# Shaping a nanobody interface on a Zixibacteria nuclease

The target is a putative pre-16S rRNA nuclease from candidate division Zixibacteria bacterium; the sequence shown may be one domain of it. The binder is a nanobody, a single antibody domain that reaches its target mainly through three loops, CDR1, CDR2 and CDR3.

Target sequence: MLTVLMLHMANGLRIYLRMRIMAIDFGTKKIGLAFTDPTLSFVSRTLTLRVKSEKEAAQKAVEFVSSEDVHKIILGYPLNDDGTKSEMTHRVEDFRKRLEQLVDIEIEYSDERYTSEEAEKYLHQMGKSIKGNKNRIDAISAALILNDYLGEQRR

Starting nanobody sequence: EVQLVESGGGLVQPGGSLRLSCAASGSISRIFRQAWYRQAPGKGRELVAGIFSDGSTRYADSVKGRFTISRDNAKNTLYLQMNSLRPEDTAVYYCAFRLLGPGGLHLNYYWGQGTLVTVSS

Residues are numbered sequentially along each chain. The structures and binding effects described here were all computed; none was measured in a laboratory.

## The site

The nanobody was modelled against two stretches of target helix. One carries E117, E118, K121, Y122 and Q125, a mixture of acidic, basic, aromatic and polar side chains. The other runs through L144, N147, D148, G151 and E152. Nearby loops add D81, D82, R113, Y114 and R155.

In the starting design, the binder's CDR1 and CDR2 lay mostly over the first stretch. F32 packed on the target's E118, K121 and Y122, while R33 paired its positive charge with E118. D54 formed a salt bridge with K121. CDR3 joined the two stretches: R98 formed salt bridges with both E118 and D148, and Y109 sat at the far end beside N147, D148 and G151.

## CDR2 and CDR3 along the helices

The first design carried two replacements, R to P at position 58 and Y to V at position 109. In CDR2, R58 had packed on the target's Y114 and formed a salt bridge with E117; in CDR3, Y109 had packed on N147, D148 and G151. With both replacements applied, contact with the target was predicted to weaken, so the starting design remained the best so far. P58 lost its steady contacts, and V109 kept only N147. Proline cannot replace arginine's charge and valine is smaller than tyrosine, but the pair does not show which change mattered more.

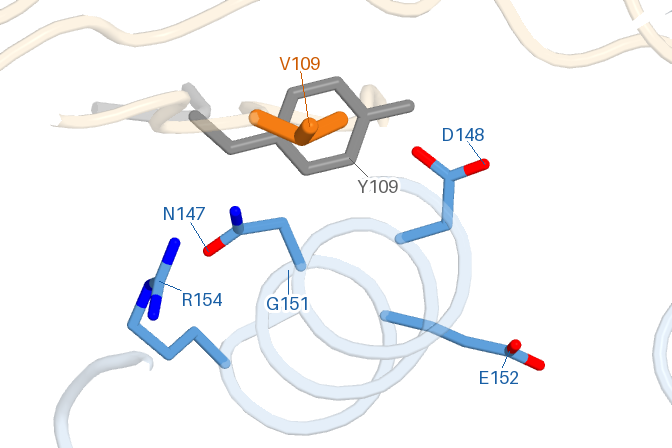
Y to V at position 109, with the old side chain in gray, the new one in orange and the target's N147, D148, G151, E152 and R154 in blue. The close-ups each come from a single predicted structure, whose polar contacts are dashed; the discussion ignores those that don't recur across predictions.

The next design made one replacement in CDR3, L to F at position 100, where leucine packed on the target's Y122 and Q125. The predicted binding outlook was neutral, and the replacement was not carried forward. F100 kept both contacts and added M126. One hydrophobic side chain had taken over from another, which probably explains the small effect.

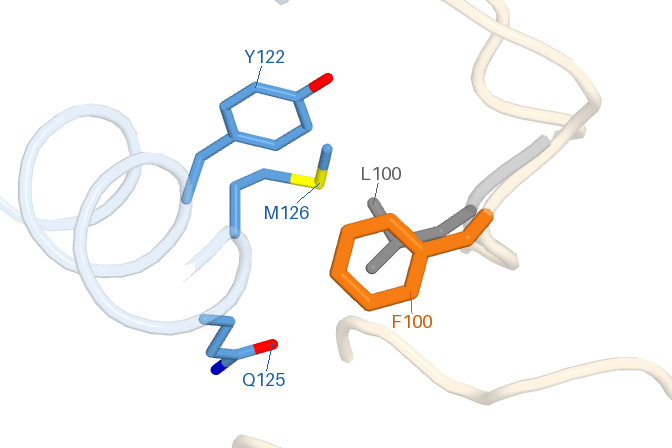
L to F at position 100, beside the target's Y122, Q125 and M126.

In CDR2, S56 made a hydrogen bond to the target's K121. The replacement tried was S to T at position 56. Set against the best design so far, this variant was predicted to bind about the same, and S56 was kept. T56 held the hydrogen bond and also packed on K121. Threonine shares serine's hydroxyl group, so the likeness is unsurprising.

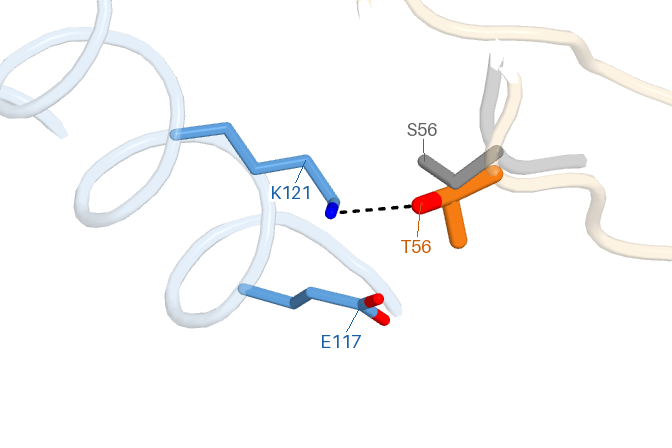
S to T at position 56, beside the target's E117 and K121.

The same serine was then exchanged for a much larger residue, S to W at position 56. The modelled variant engaged the target less strongly than the best design so far, which stayed in place. W56 could not be positioned reliably, so its contacts are unknown. Tryptophan's bulk may have been hard to fit where serine and threonine were both accepted.

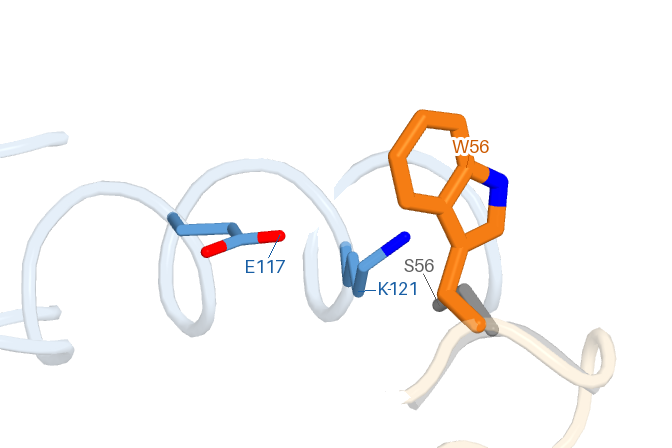
S to W at position 56, beside the target's E117 and K121.

## CDR1, CDR2 and the ends of CDR3

Two replacements came together next: F to Y at position 32 and R to P at position 58. F32 had packed on the target's E118, K121 and Y122, and R58 had its salt bridge with E117 and its packing on Y114. When both were applied, contact with the target was expected to weaken greatly, and neither was kept. The model placed neither new residue with confidence. Losing the charge at 58 may have contributed, but the pair cannot isolate the effect of tyrosine's added hydroxyl.

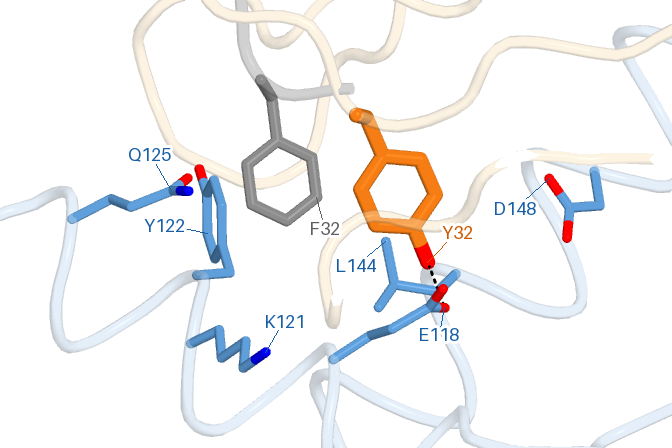
F to Y at position 32, beside the target's E118, K121, Y122, Q125, L144 and D148.

Attention returned to Y109 at the end of CDR3, still packed on the target's N147, D148 and G151. The replacement was Y to Q at position 109, alone. Its predicted binding outlook was strongly positive, and Q109 became part of the best design so far. The glutamine made a hydrogen bond to D148 and packed on it, while its backbone bonded to R154. The binder's W111 also gained a hydrogen bond to the backbone of D148. A polar amide probably suits this acidic neighbor well.

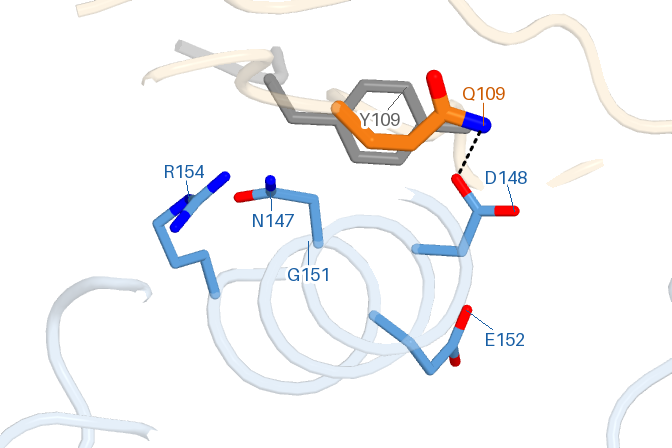
Y to Q at position 109, beside the target's N147, D148, G151, E152 and R154.

From this design, R was changed to S at position 58 and L to P at position 105. R58 now formed salt bridges with the target's D81 and E117 and packed on Y114. L105, in CDR3, packed on T46, Y122, I140 and A143. Compared with the best design so far, the double variant was predicted to bind tighter, and both replacements were carried forward. Yet S58 only grazed E117, and P105 kept just Y122. The neighboring H106 gained a backbone hydrogen bond to N147, but the contacts do not clearly explain the gain, nor can it be assigned to either replacement.

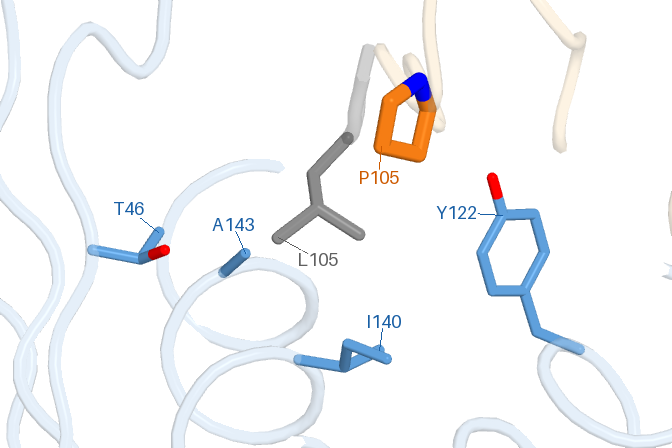
L to P at position 105, beside the target's T46, Y122, I140 and A143.

## From K121 to D148

The next pair was D to N at position 54 and Y to N at position 110. D54, in CDR2, formed a salt bridge with the target's K121; Y110, in CDR3, made only slight contact with R154. The model had this variant engaging the target far less strongly than the best design so far, so both original residues stayed. Neither asparagine was placed reliably. Asparagine has no negative charge to offer K121, a likely handicap, although the second replacement clouds the comparison.

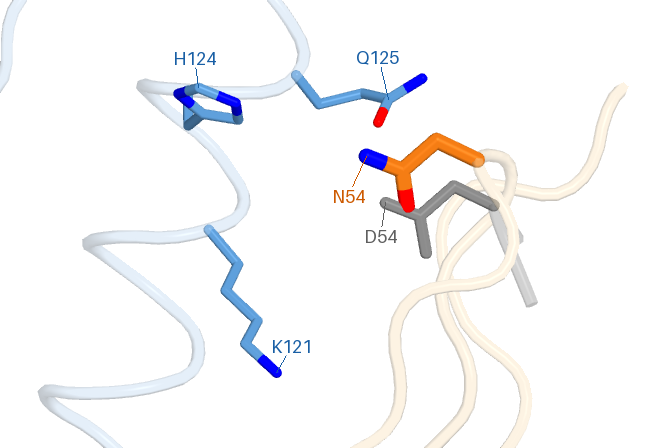
D to N at position 54, beside the target's K121, H124 and Q125.

Q109 was then shortened in a single replacement, Q to N at position 109. The glutamine had been bonded to the target's D148 and packed on it, with a backbone hydrogen bond to R154. With asparagine in its place, contact with the target was predicted to weaken severely, and Q109 was retained. N109 had no dependable position. Both side chains end in an amide, so glutamine's extra length may be what matters.

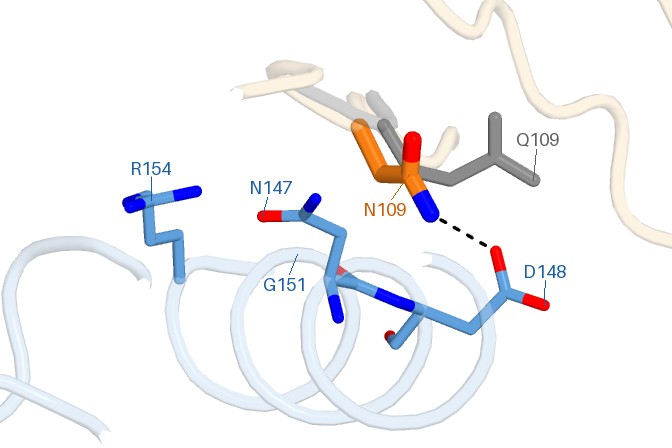
Q to N at position 109, beside the target's N147, D148, G151 and R154.

Two positions changed in the following design: F to L at 32 and S to Q at 58. F32 packed on the target's E118, K121, Y122 and Q125, while S58 only brushed E117. The computed binding outlook was positive, and both replacements joined the best design so far. L32 still packed on E118, K121 and Y122, and Q58 made a hydrogen bond to E117. R30 and I31 in CDR1 gained hydrogen bonds to Q125. Leucine preserved a hydrophobic contact while glutamine added a polar one; their separate contributions remain unknown.

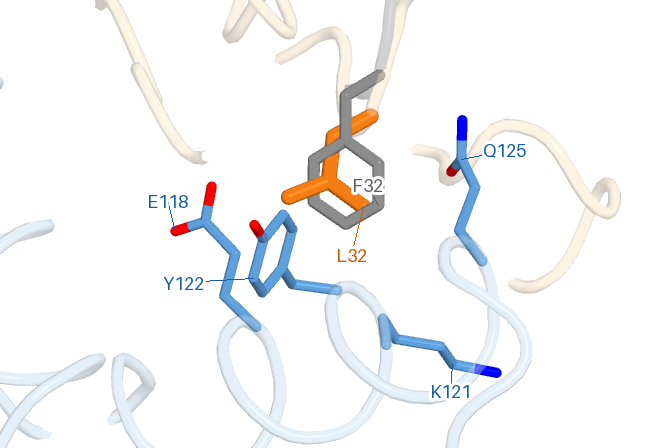
F to L at position 32, beside the target's E118, K121, Y122 and Q125.

## R98 and its neighbors

I31 now held the target's Q125 through a backbone hydrogen bond, and R98 still bridged E118 and D148 while packing on L144. The replacements were I to L at position 31 and R to T at position 98. Next to the best design so far, this variant was predicted to bind much more weakly, so neither was adopted. Neither new residue was placed with confidence. Threonine lacks the positive charge that R98 brought to two acidic residues, a plausible reason for at least part of the loss.

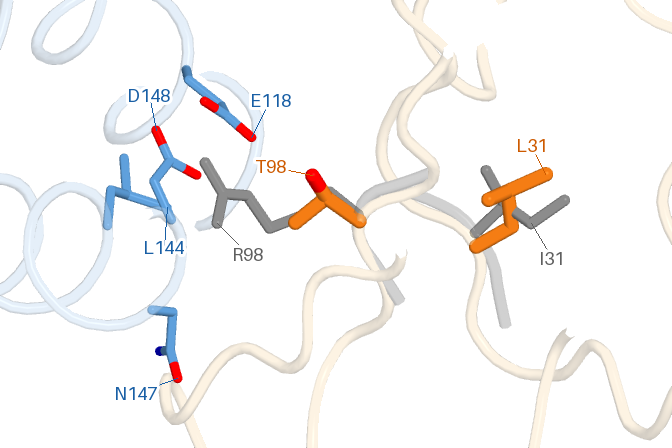
R to T at position 98 and I to L at position 31, laid onto the earlier design's pose beside the target's E118, L144, N147 and D148.

Position 109 was tested again with Q to Y, restoring the original tyrosine within the improved design. Q109 was making a hydrogen bond to the target's D148 and packing on it. The tyrosine variant was modelled as engaging the target less strongly than the best design so far, and Q109 stayed. Y109 packed on N147 and D148, but its side chain made no hydrogen bond to D148. That missing polar contact probably counted against it.

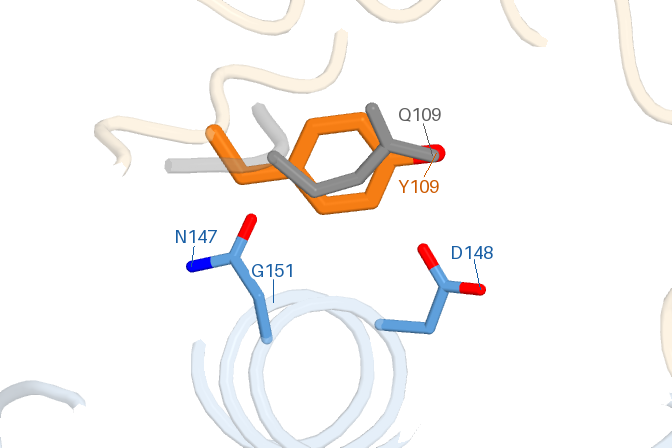
Q to Y at position 109, beside the target's N147, D148 and G151.

R98 changed again in the next design, this time R to N, together with P to V at position 105. R98 had its salt bridges with the target's E118 and D148 and its packing on L144; P105 packed on Y122. Together, these replacements were predicted to weaken contact with the target greatly, and both were rejected. N98 kept only a hydrogen bond to E118, and V105 touched its surroundings lightly. Asparagine is neutral and shorter than arginine, which fits the lost link to D148, though V105 may also have played a part.

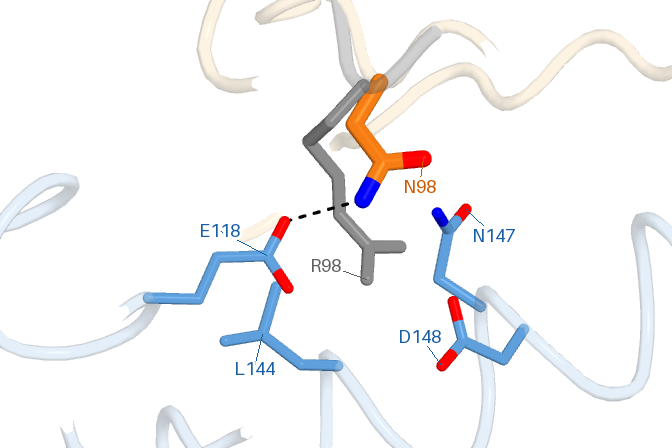
R to N at position 98, beside the target's E118, L144, N147 and D148.

Next, both arginines facing the target's E118 were replaced: R to N at position 33 and R to H at position 98. R33 formed a salt bridge with E118, and R98 bridged E118 and D148. The predicted binding outlook was strongly negative, and both arginines were kept. Neither new side chain could be placed reliably. Weaker charge pairing with the acidic residues is a likely cause, shared between the two positions in an unknown proportion.

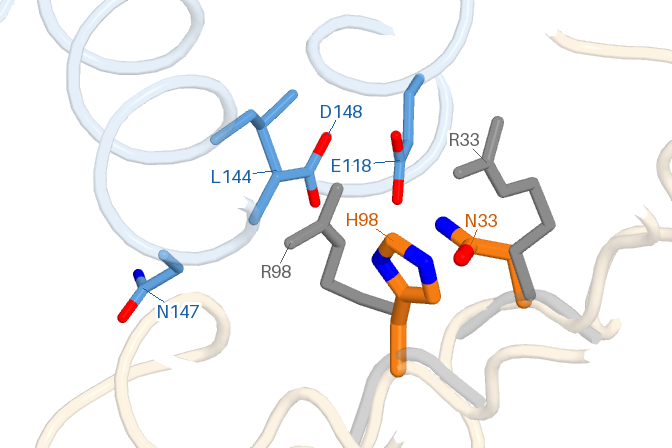
R to H at position 98 and R to N at position 33, laid onto the earlier design's pose beside the target's E118, L144, N147 and D148.

## CDR1 beside CDR2 and CDR3

L32 packed on the target's E118, K121 and Y122 when it was replaced on its own, L to T at position 32. Relative to the best design so far, the threonine variant was expected to bind more weakly, so L32 remained. T32 offered a backbone hydrogen bond to Q125 but lost the leucine's packing. Its smaller, more polar side chain probably gave less hydrophobic contact.

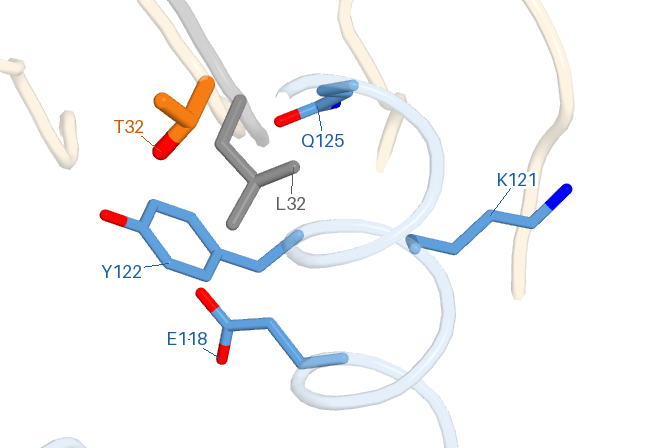
L to T at position 32, beside the target's E118, K121, Y122 and Q125.

The next design paired R to Y at position 33 with S to E at position 56. R33 packed on the target's E118 and formed a salt bridge with it; S56 made its hydrogen bond to K121. This variant was predicted to engage the target far less strongly than the best design so far, and neither replacement was kept. Both new residues lacked a reliable placement. Tyrosine gives up the charge that matched E118, whereas glutamate could in principle attract K121, so the loss at 33 may have outweighed any benefit at 56.

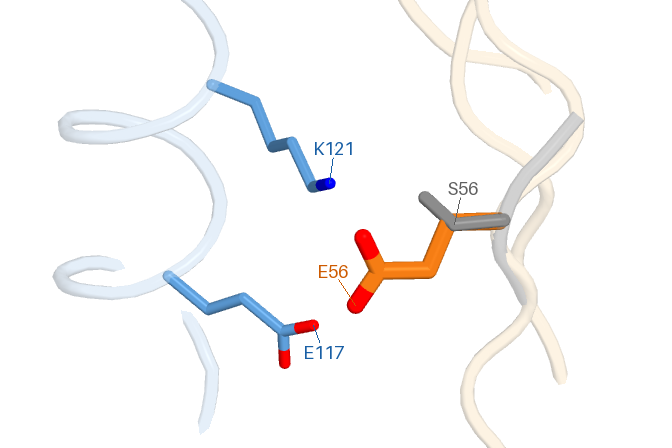
S to E at position 56, laid onto the earlier design's pose beside the target's E117 and K121.

Two lysines followed, R to K at position 33 and F to K at position 52. R33 held the target's E118, and F52 in CDR2 packed on E117, E118 and K121. With both lysines in place, contact with the target was modelled as weakening greatly, and the original residues stayed. Neither lysine was placed with confidence. K33 retained a positive charge, so charge loss cannot be the explanation there; K52 gave up an aromatic surface and brought a like charge toward K121, a possible cause.

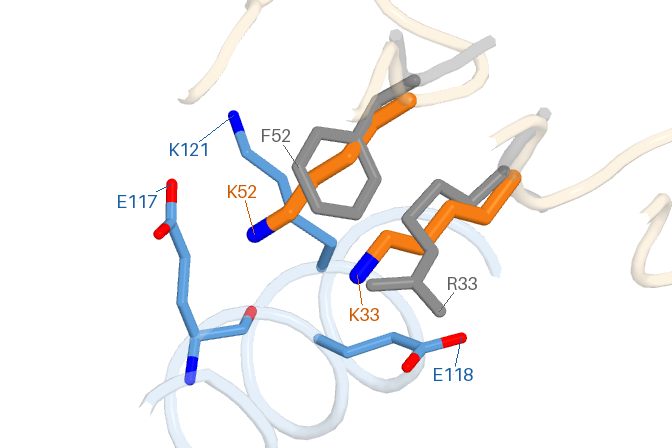
F to K at position 52 and R to K at position 33, laid onto the earlier design's pose beside the target's E117, E118 and K121.

The last design combined L to R at position 32 with P to L at position 105. L32 packed on the target's E118, K121 and Y122, and P105 packed on Y122. The binding outlook was predicted to be strongly negative, and neither replacement was adopted. R32 packed on Y122 and bonded to Q125, but L105 had no lasting contact, and R30 and I31 lost their hold on Q125. Putting a positive charge near K121 may have hurt, although the change at 105 prevents a firm conclusion.

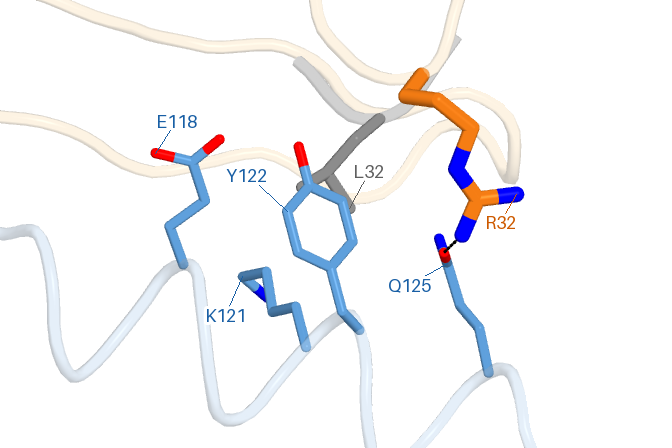
L to R at position 32, beside the target's E118, K121, Y122 and Q125.

The overall best was therefore the design carrying L32, Q58, P105 and Q109, predicted to bind far more strongly than the starting nanobody.

Final nanobody sequence: EVQLVESGGGLVQPGGSLRLSCAASGSISRILRQAWYRQAPGKGRELVAGIFSDGSTQYADSVKGRFTISRDNAKNTLYLQMNSLRPEDTAVYYCAFRLLGPGGPHLNQYWGQGTLVTVSS

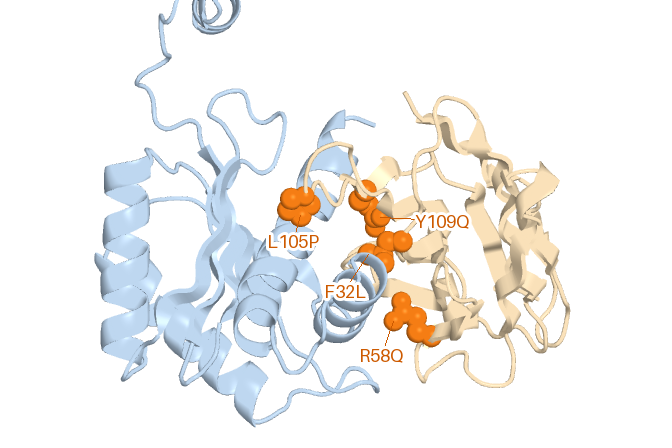
The whole final complex, with the target in pale blue, the binder in pale orange and the side chains that differ from the start shown as orange spheres.

## What this target wants from a binder

The predictions favor a binder that matches the charges of the two helical stretches and fills the space between them with hydrophobic contact. At position 98, arginine can serve both E118 and D148. Threonine, asparagine and histidine all appeared in much weaker designs, though always with a second replacement. Arginine is also the favored choice at 33, facing E118; even lysine fared badly there, again in a pair. An acidic residue at 54 suits K121, with the same reservation.

Position 109 gives the clearest lesson, because three changes there were tested alone. Glutamine was favored beside D148, while asparagine and tyrosine were not. At 32, a hydrophobic side chain is favored over threonine; leucine entered the best design alongside Q58, so its advantage over phenylalanine is not isolated. F52 is best left aromatic until a single replacement says otherwise.

Some positions allow more freedom. Position 56 accepts serine or threonine but not tryptophan, and position 100 accepts leucine or phenylalanine. At 58, glutamine can reach E117 without arginine's charge, while proline appeared only in weaker pairs. Proline at 105 belongs to the best design, but its own contribution remains uncertain.

The main things to avoid are losing positive charge opposite E118 and D148, adding it near K121, and crowding position 56.